# Reading a minibinder interface on aspartate ammonia-lyase

A tryptophan on a helix, beside a long loop rich in basic and polar side chains, marks this site on the target, bacterial aspartate ammonia-lyase. The binder is a 64-residue minibinder.

Target sequence: MISKTTLLGAAGEHYVMAQLLTRGLIAALAPQGVPNLDIVVSDIEGRRQFGVQVKSRQNRGSDGGWHMGEKHETIAAPSLFYCFVDFGDIGETVPVCYILPSETVAKVIRETHQAWLSRPGRLGQVRNNSKLRRLVPDYSSAYAPDPPVYALGWLDPYREAWHLLPSPDDASD

Starting binder: PSFEDYEDDEKVALLLTFLEEKGIDIDIDDVVSDDMEISEVADKLLKIMDDHGLSIEDVEEYIQ

All structures and effects on binding here are computed, not measured. Each mutant changes binder residues in the reference, the best design so far, which is initially the starting binder.

## Mutant 1

Problem: Binder Asp5 hydrogen-bonds through its backbone to target Arg122, Asp9 grazes target Trp116, and Ile28 rests against target Lys131 and Leu132. What does D5P/D9K/I28K do?

Solution: It is predicted to be very harmful. No reliable pose emerges, so contacts cannot explain why, though two added lysines may be repelled by this basic site.

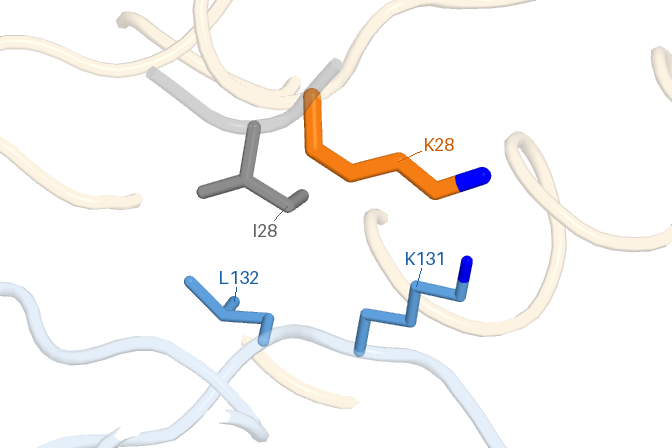
I28K is shown with the old side chain in gray, the new in orange, and target Lys131 and Leu132 in blue. In every panel, a dashed line is a polar contact in that particular model; a bond that most other predictions lack is treated as absent in the text.

## Mutant 2

Problem: Ile38, in the binder's second helix, only brushes target His67 and Leu132. How does I38F fare?

Solution: The change is predicted to be harmless, leaving the reference in place. The larger ring packs against both residues and target Arg134, without evident benefit.

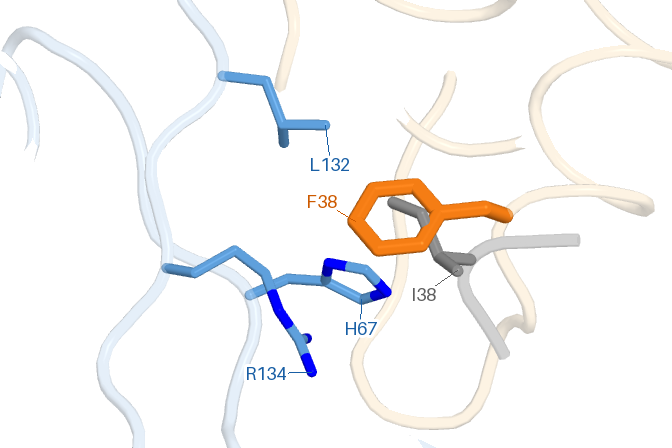
I38F appears beside target His67, Leu132 and Arg134.

## Mutant 3

Problem: Binder Glu7, Glu10 and Glu40 form salt bridges with target Arg122, Arg127 and Arg60, respectively. What follows from E7D/E10D/E40W?

Solution: The predicted effect is neutral. Both aspartates keep their bridges, suggesting that shorter acids suffice. Trp40 lies against target Arg60, perhaps offsetting the salt bridge and backbone hydrogen bond lost there.

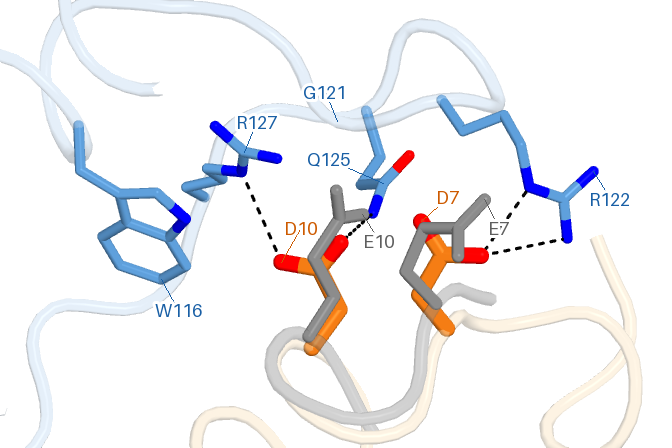
E10D and E7D are drawn with target Arg122, Gln125 and Arg127.

## Mutant 4

Problem: In the binder's loops, Tyr6 contacts target Leu123 and Gln125, Asp34 hydrogen-bonds to target Ser56's backbone, and Met36's backbone bonds to target His67. What about Y6H/D34Y/M36T?

Solution: This mutant is predicted to be severely harmful. His6 scarcely reaches target Gln125, Tyr34 trades its hydrogen bond for contact with target Leu8, and Thr36 keeps the backbone bond. The losses at 6 and 34 are plausible causes, but neither is isolated.

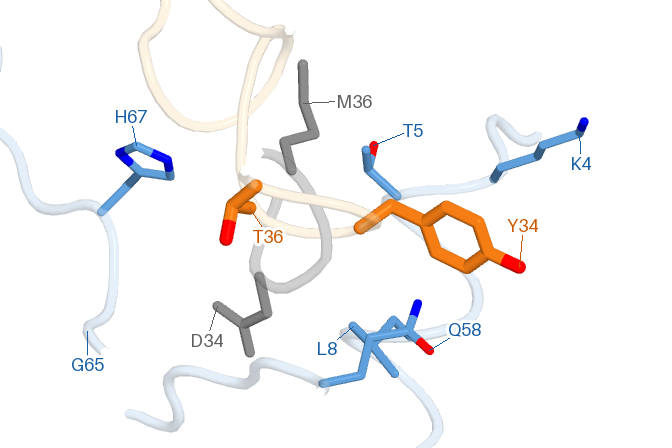
D34Y and M36T appear near target Leu8 and His67, with the old binder overlaid on the new pose.

## Mutant 5

Problem: Binder Tyr6 meets target Leu123 and Gln125, while in the first helix Asp9 skims target Trp116 and Glu10 pairs with target Arg127. How does Y6T/D9M/E10W compare?

Solution: Together the changes are predicted to be harmful. Met9 gains packing with target Trp116, Leu132 and Arg134, but Thr6 loses target Leu123 and Trp10 cannot form a salt bridge. Added hydrophobic contact apparently fails to repay these losses.

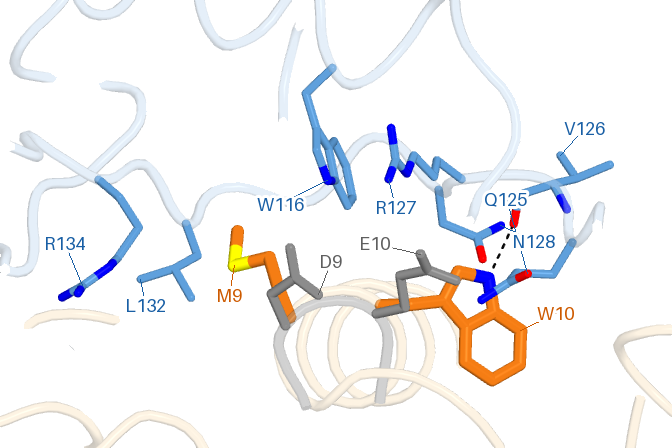
E10W and D9M are shown among target Trp116, Arg127, Leu132 and Arg134.

## Mutant 6

Problem: Ala13, in the binder's first helix, sits against target Asn128. What does A13G do?

Solution: Removing one methyl group is predicted to be highly harmful. Gly13 hardly touches target Asn128 and Ser130, and binder Ile28 loses target Lys131. Glycine probably both leaves a gap and loosens the helix.

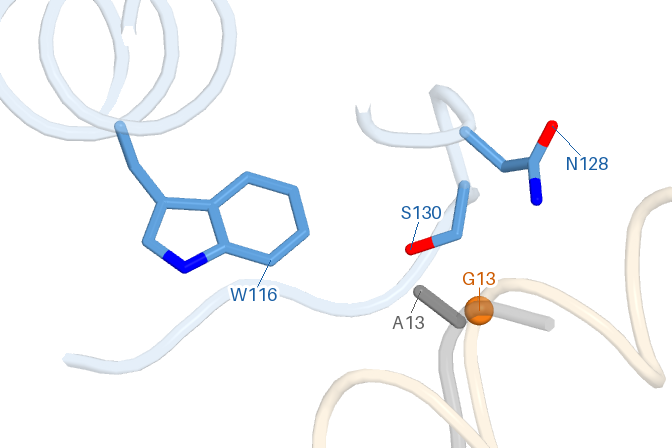
A13G is drawn with target Trp116, Asn128 and Ser130.

## Mutant 7

Problem: Binder loop residue Ile28 leans on target Lys131 and Leu132. What is the effect of I28Q?

Solution: It is predicted to be harmful. Gln28 retains only the leucine contact, and binder Asp29 loses its salt bridge to target Lys71. A branched hydrophobic side chain may hold this loop in position.

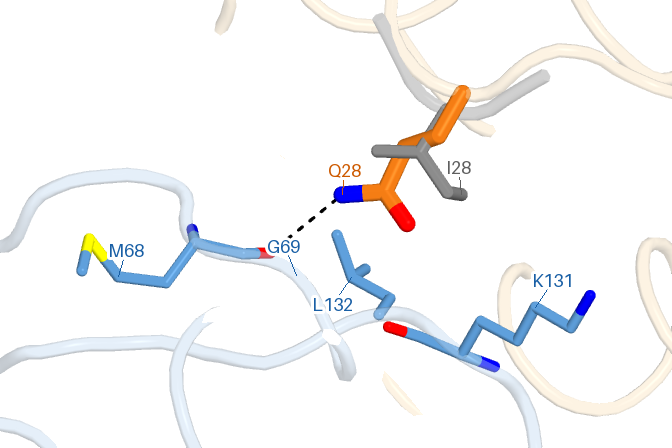
I28Q appears near target Met68, Lys131 and Leu132.

## Mutant 8

Problem: Binder Glu7, Glu10 and Asp29 pair with target Arg122, Arg127 and Lys71, respectively. How does E7Q/E10I/D29G fare?

Solution: The combination is predicted to be very harmful. Without a trustworthy pose there are no contacts to read, but removing three acids likely weakens attraction to the basic surface.

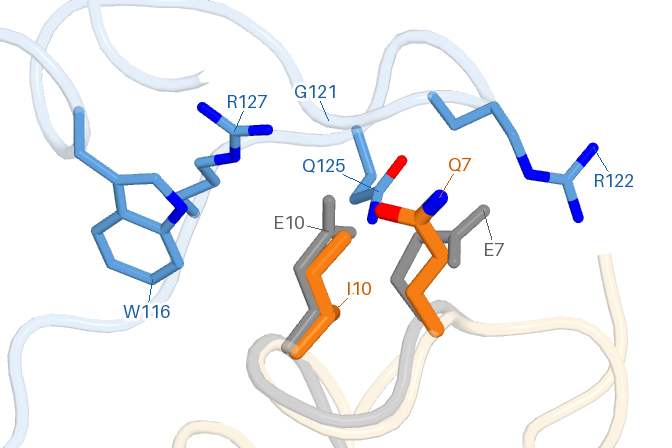
E10I and E7Q are overlaid on the earlier design's pose, near target Arg122 and Arg127.

## Mutant 9

Problem: Along the binder's first helix, Leu16 contacts target Ser130, Thr17 meets target Asn128, and Glu20 grazes target Lys131. What follows from L16S/T17N/E20W?

Solution: A strongly harmful effect is predicted. Asn17 hydrogen-bonds to target Asn129's backbone, but neither Ser16 nor Trp20 holds a lasting contact. Lost packing along the helix may be responsible.

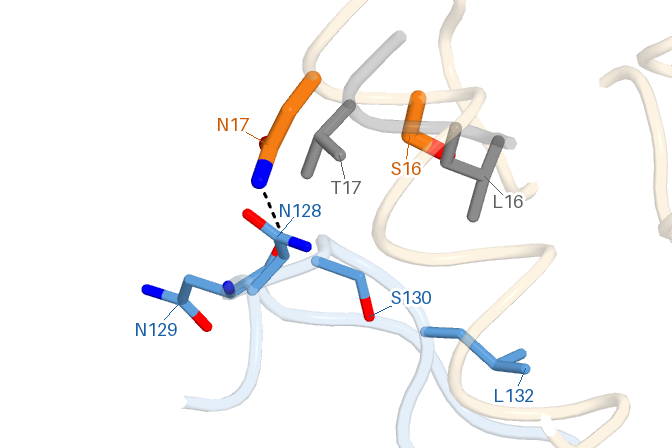
T17N and L16S are shown with target Asn128, Asn129 and Ser130.

## Mutant 10

Problem: Binder Glu10 lies against target Arg127 and forms a salt bridge with it. What does E10Q do?

Solution: This change is predicted to be very harmful. Gln10 keeps the packing and bonds to target Asn128's backbone, but the bridge disappears, and binder Glu7 switches its own bridge from target Arg122 to Arg127. Since size hardly differs, negative charge here seems important.

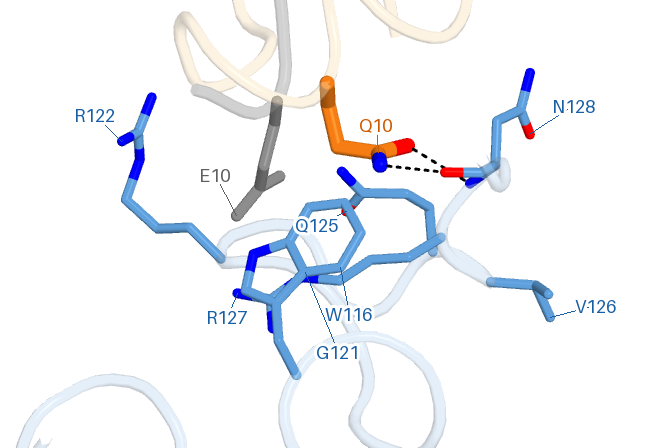
E10Q is drawn among target Arg122, Arg127 and Asn128.

## Mutant 11

Problem: Binder Leu16, Val32 and Asp35 touch target Ser130, His67 and Leu8, respectively, and Asp35's backbone bonds to target Arg60. What about L16T/V32Q/D35F?

Solution: The mutant is predicted to be harmful. Gln32 adds hydrogen bonds to target His67 and Met68, and Phe35 packs broadly around target Leu8, while Thr16 loses steady contact. Giving up the leucine or the acid may outweigh those gains.

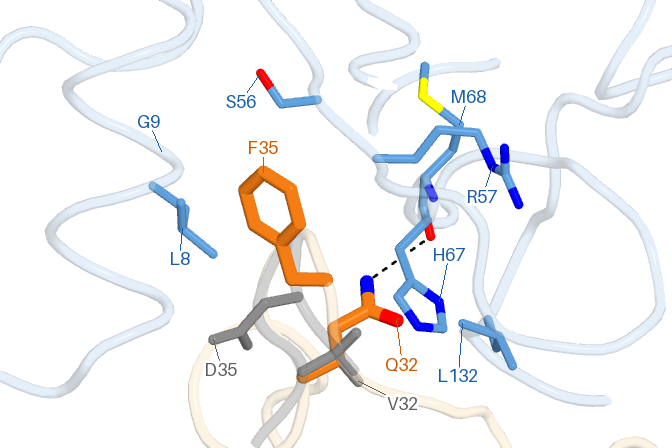
D35F and V32Q appear with target Leu8, Ser56, His67 and Met68.

## Mutant 12

Problem: Thr17, in the binder's first helix, rests on target Asn128. How does T17V compare?

Solution: The change is predicted to be helpful, and this mutant becomes the reference. Val17 contacts both target Asn128 and Ser130. Swapping a hydroxyl for a methyl preserves the branched shape and probably makes burial easier.

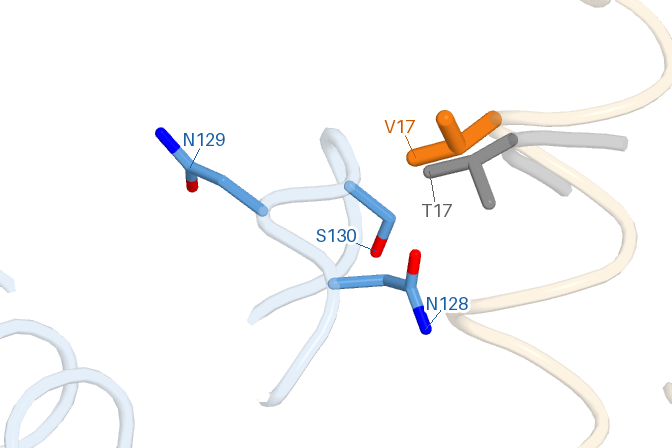
T17V is shown beside target Asn128, Asn129 and Ser130.

## Mutant 13

Problem: Binder Ala13 meets target Asn128, Glu37 contacts target Arg60 and Ser62, and Ile38 brushes target His67 and Leu132. What does A13D/E37L/I38F do?

Solution: The set is predicted to be helpful, and all three changes join Val17 in the reference. Asp13 hydrogen-bonds to target Ser130, Leu37 lies along target Arg60, and Phe38 packs against target His67, Leu132 and Arg134. Binder Glu10 exchanges its bridge to target Arg127 for a bond to target Arg122's backbone. Since I38F alone is neutral, Asp13 or Leu37 may supply the gain, but neither is isolated.

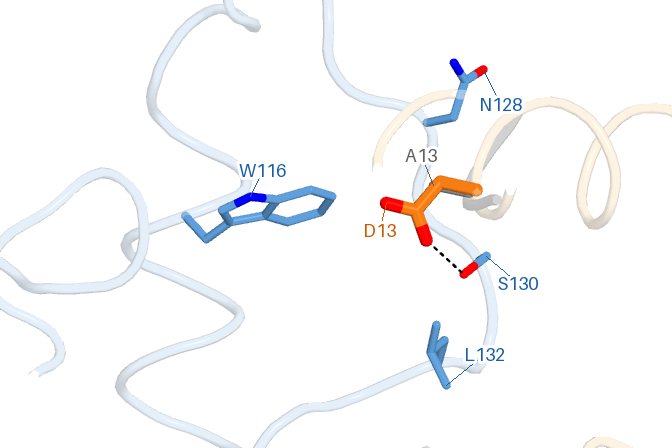
A13D is drawn with target Trp116, Asn128, Ser130 and Leu132.

## Mutant 14

Problem: Binder Glu10 now hydrogen-bonds to target Gln125 and the backbone of target Arg122. What follows from E10D?

Solution: Shortening the acid is predicted to be harmless, and the reference stands. Asp10 keeps the bond to target Gln125 and bridges to target Arg127. Charge seems to matter more than length or any particular partner.

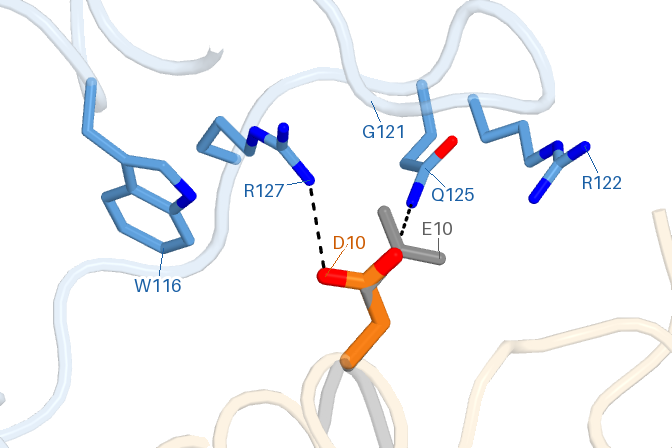
E10D appears among target Arg122, Gln125 and Arg127.

## Mutant 15

Problem: Pro1, at the binder's N-terminus, touches target Leu123. How does P1F fare?

Solution: It is predicted to be neutral and is not kept. Phe1 touches the same leucine, so the larger ring apparently adds little.

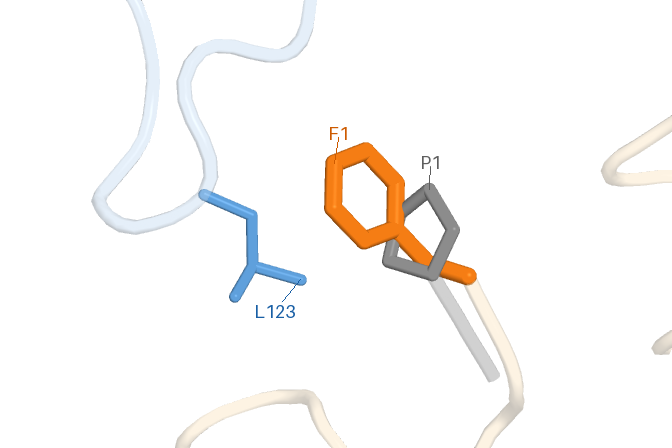
P1F is shown beside target Leu123.

## Mutant 16

Problem: Binder Asp9 now grazes target Arg122, Val32 contacts target His67 and Leu132, and Asp35 engages target Leu8, Gln58 and Arg60. What about D9W/V32T/D35G?

Solution: These changes are predicted to be harmful. Trp9 reaches target Trp116 and Arg134, but Thr32 loses target Leu132, and Gly35 keeps only its backbone bond to target Arg60. A weaker loop grip or the loss of two acids could explain this.

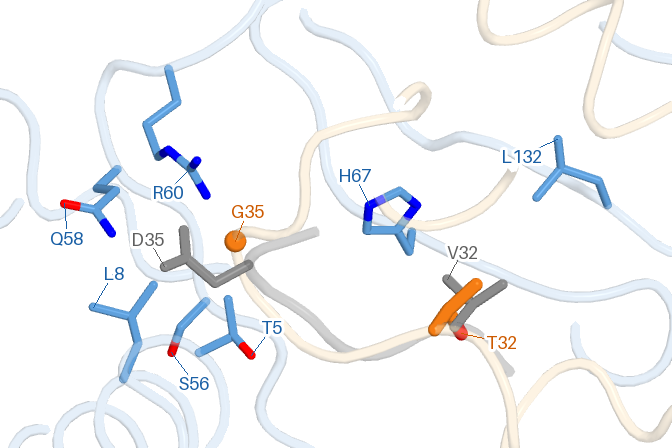
D35G and V32T are drawn with target Leu8, Gln58, Arg60, His67 and Leu132.

## Mutant 17

Problem: Binder loop residue Ser33 skims target Thr6 and His67. What does S33E do?

Solution: The change is predicted to be harmless, and the reference remains. Glu33 only brushes target Ser3, Thr5, Thr6 and His67, suggesting a peripheral position.

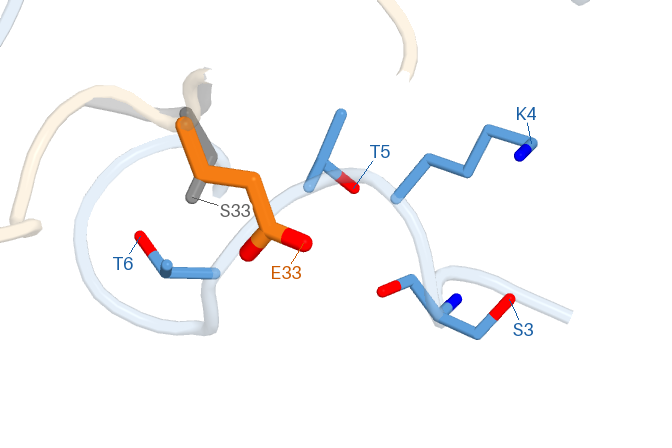
S33E appears near target Ser3, Lys4, Thr5 and Thr6.

## What this target wants

The best design is mutant 13, carrying A13D/T17V/E37L/I38F. It is predicted to bind far better than the start, with a confidently modelled interface.

Final binder: PSFEDYEDDEKVDLLLVFLEEKGIDIDIDDVVSDDMLFSEVADKLLKIMDDHGLSIEDVEEYIQ

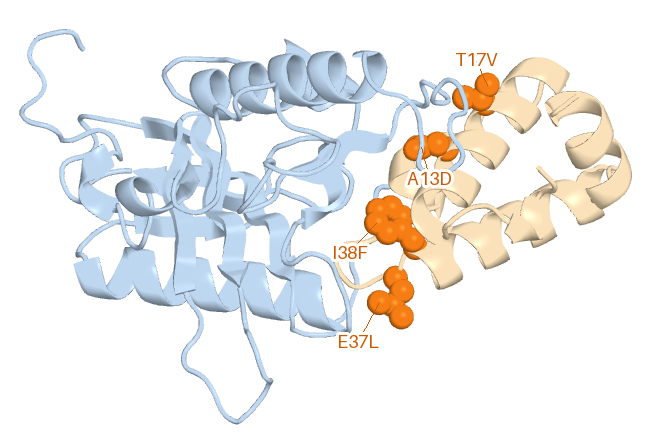
The final complex shows the target in pale blue and the binder in pale orange, with side chains that differ from the start as orange spheres.

The predictions favor a first helix fitted closely to the target loop from Arg122 to Lys131. On the binder, that means glutamate or aspartate at 10, valine over threonine at 17, and probably leucine at 16. Position 13 seems to need a side chain, with aspartate favored in company with Leu37 and Phe38.

In the binder's central loop, they favor hydrophobic Ile28 against target Lys131 and Leu132. Combined changes also suggest keeping binder Val32 near target His67, and the acids at 29, 34 and 35 near target Lys71, Ser56 and Gln58.

They disfavor neutralizing position 10, glycine at 13, glutamine at 28 and, less certainly, added lysines. Extra contacts from bulky side chains do not by themselves improve predicted binding.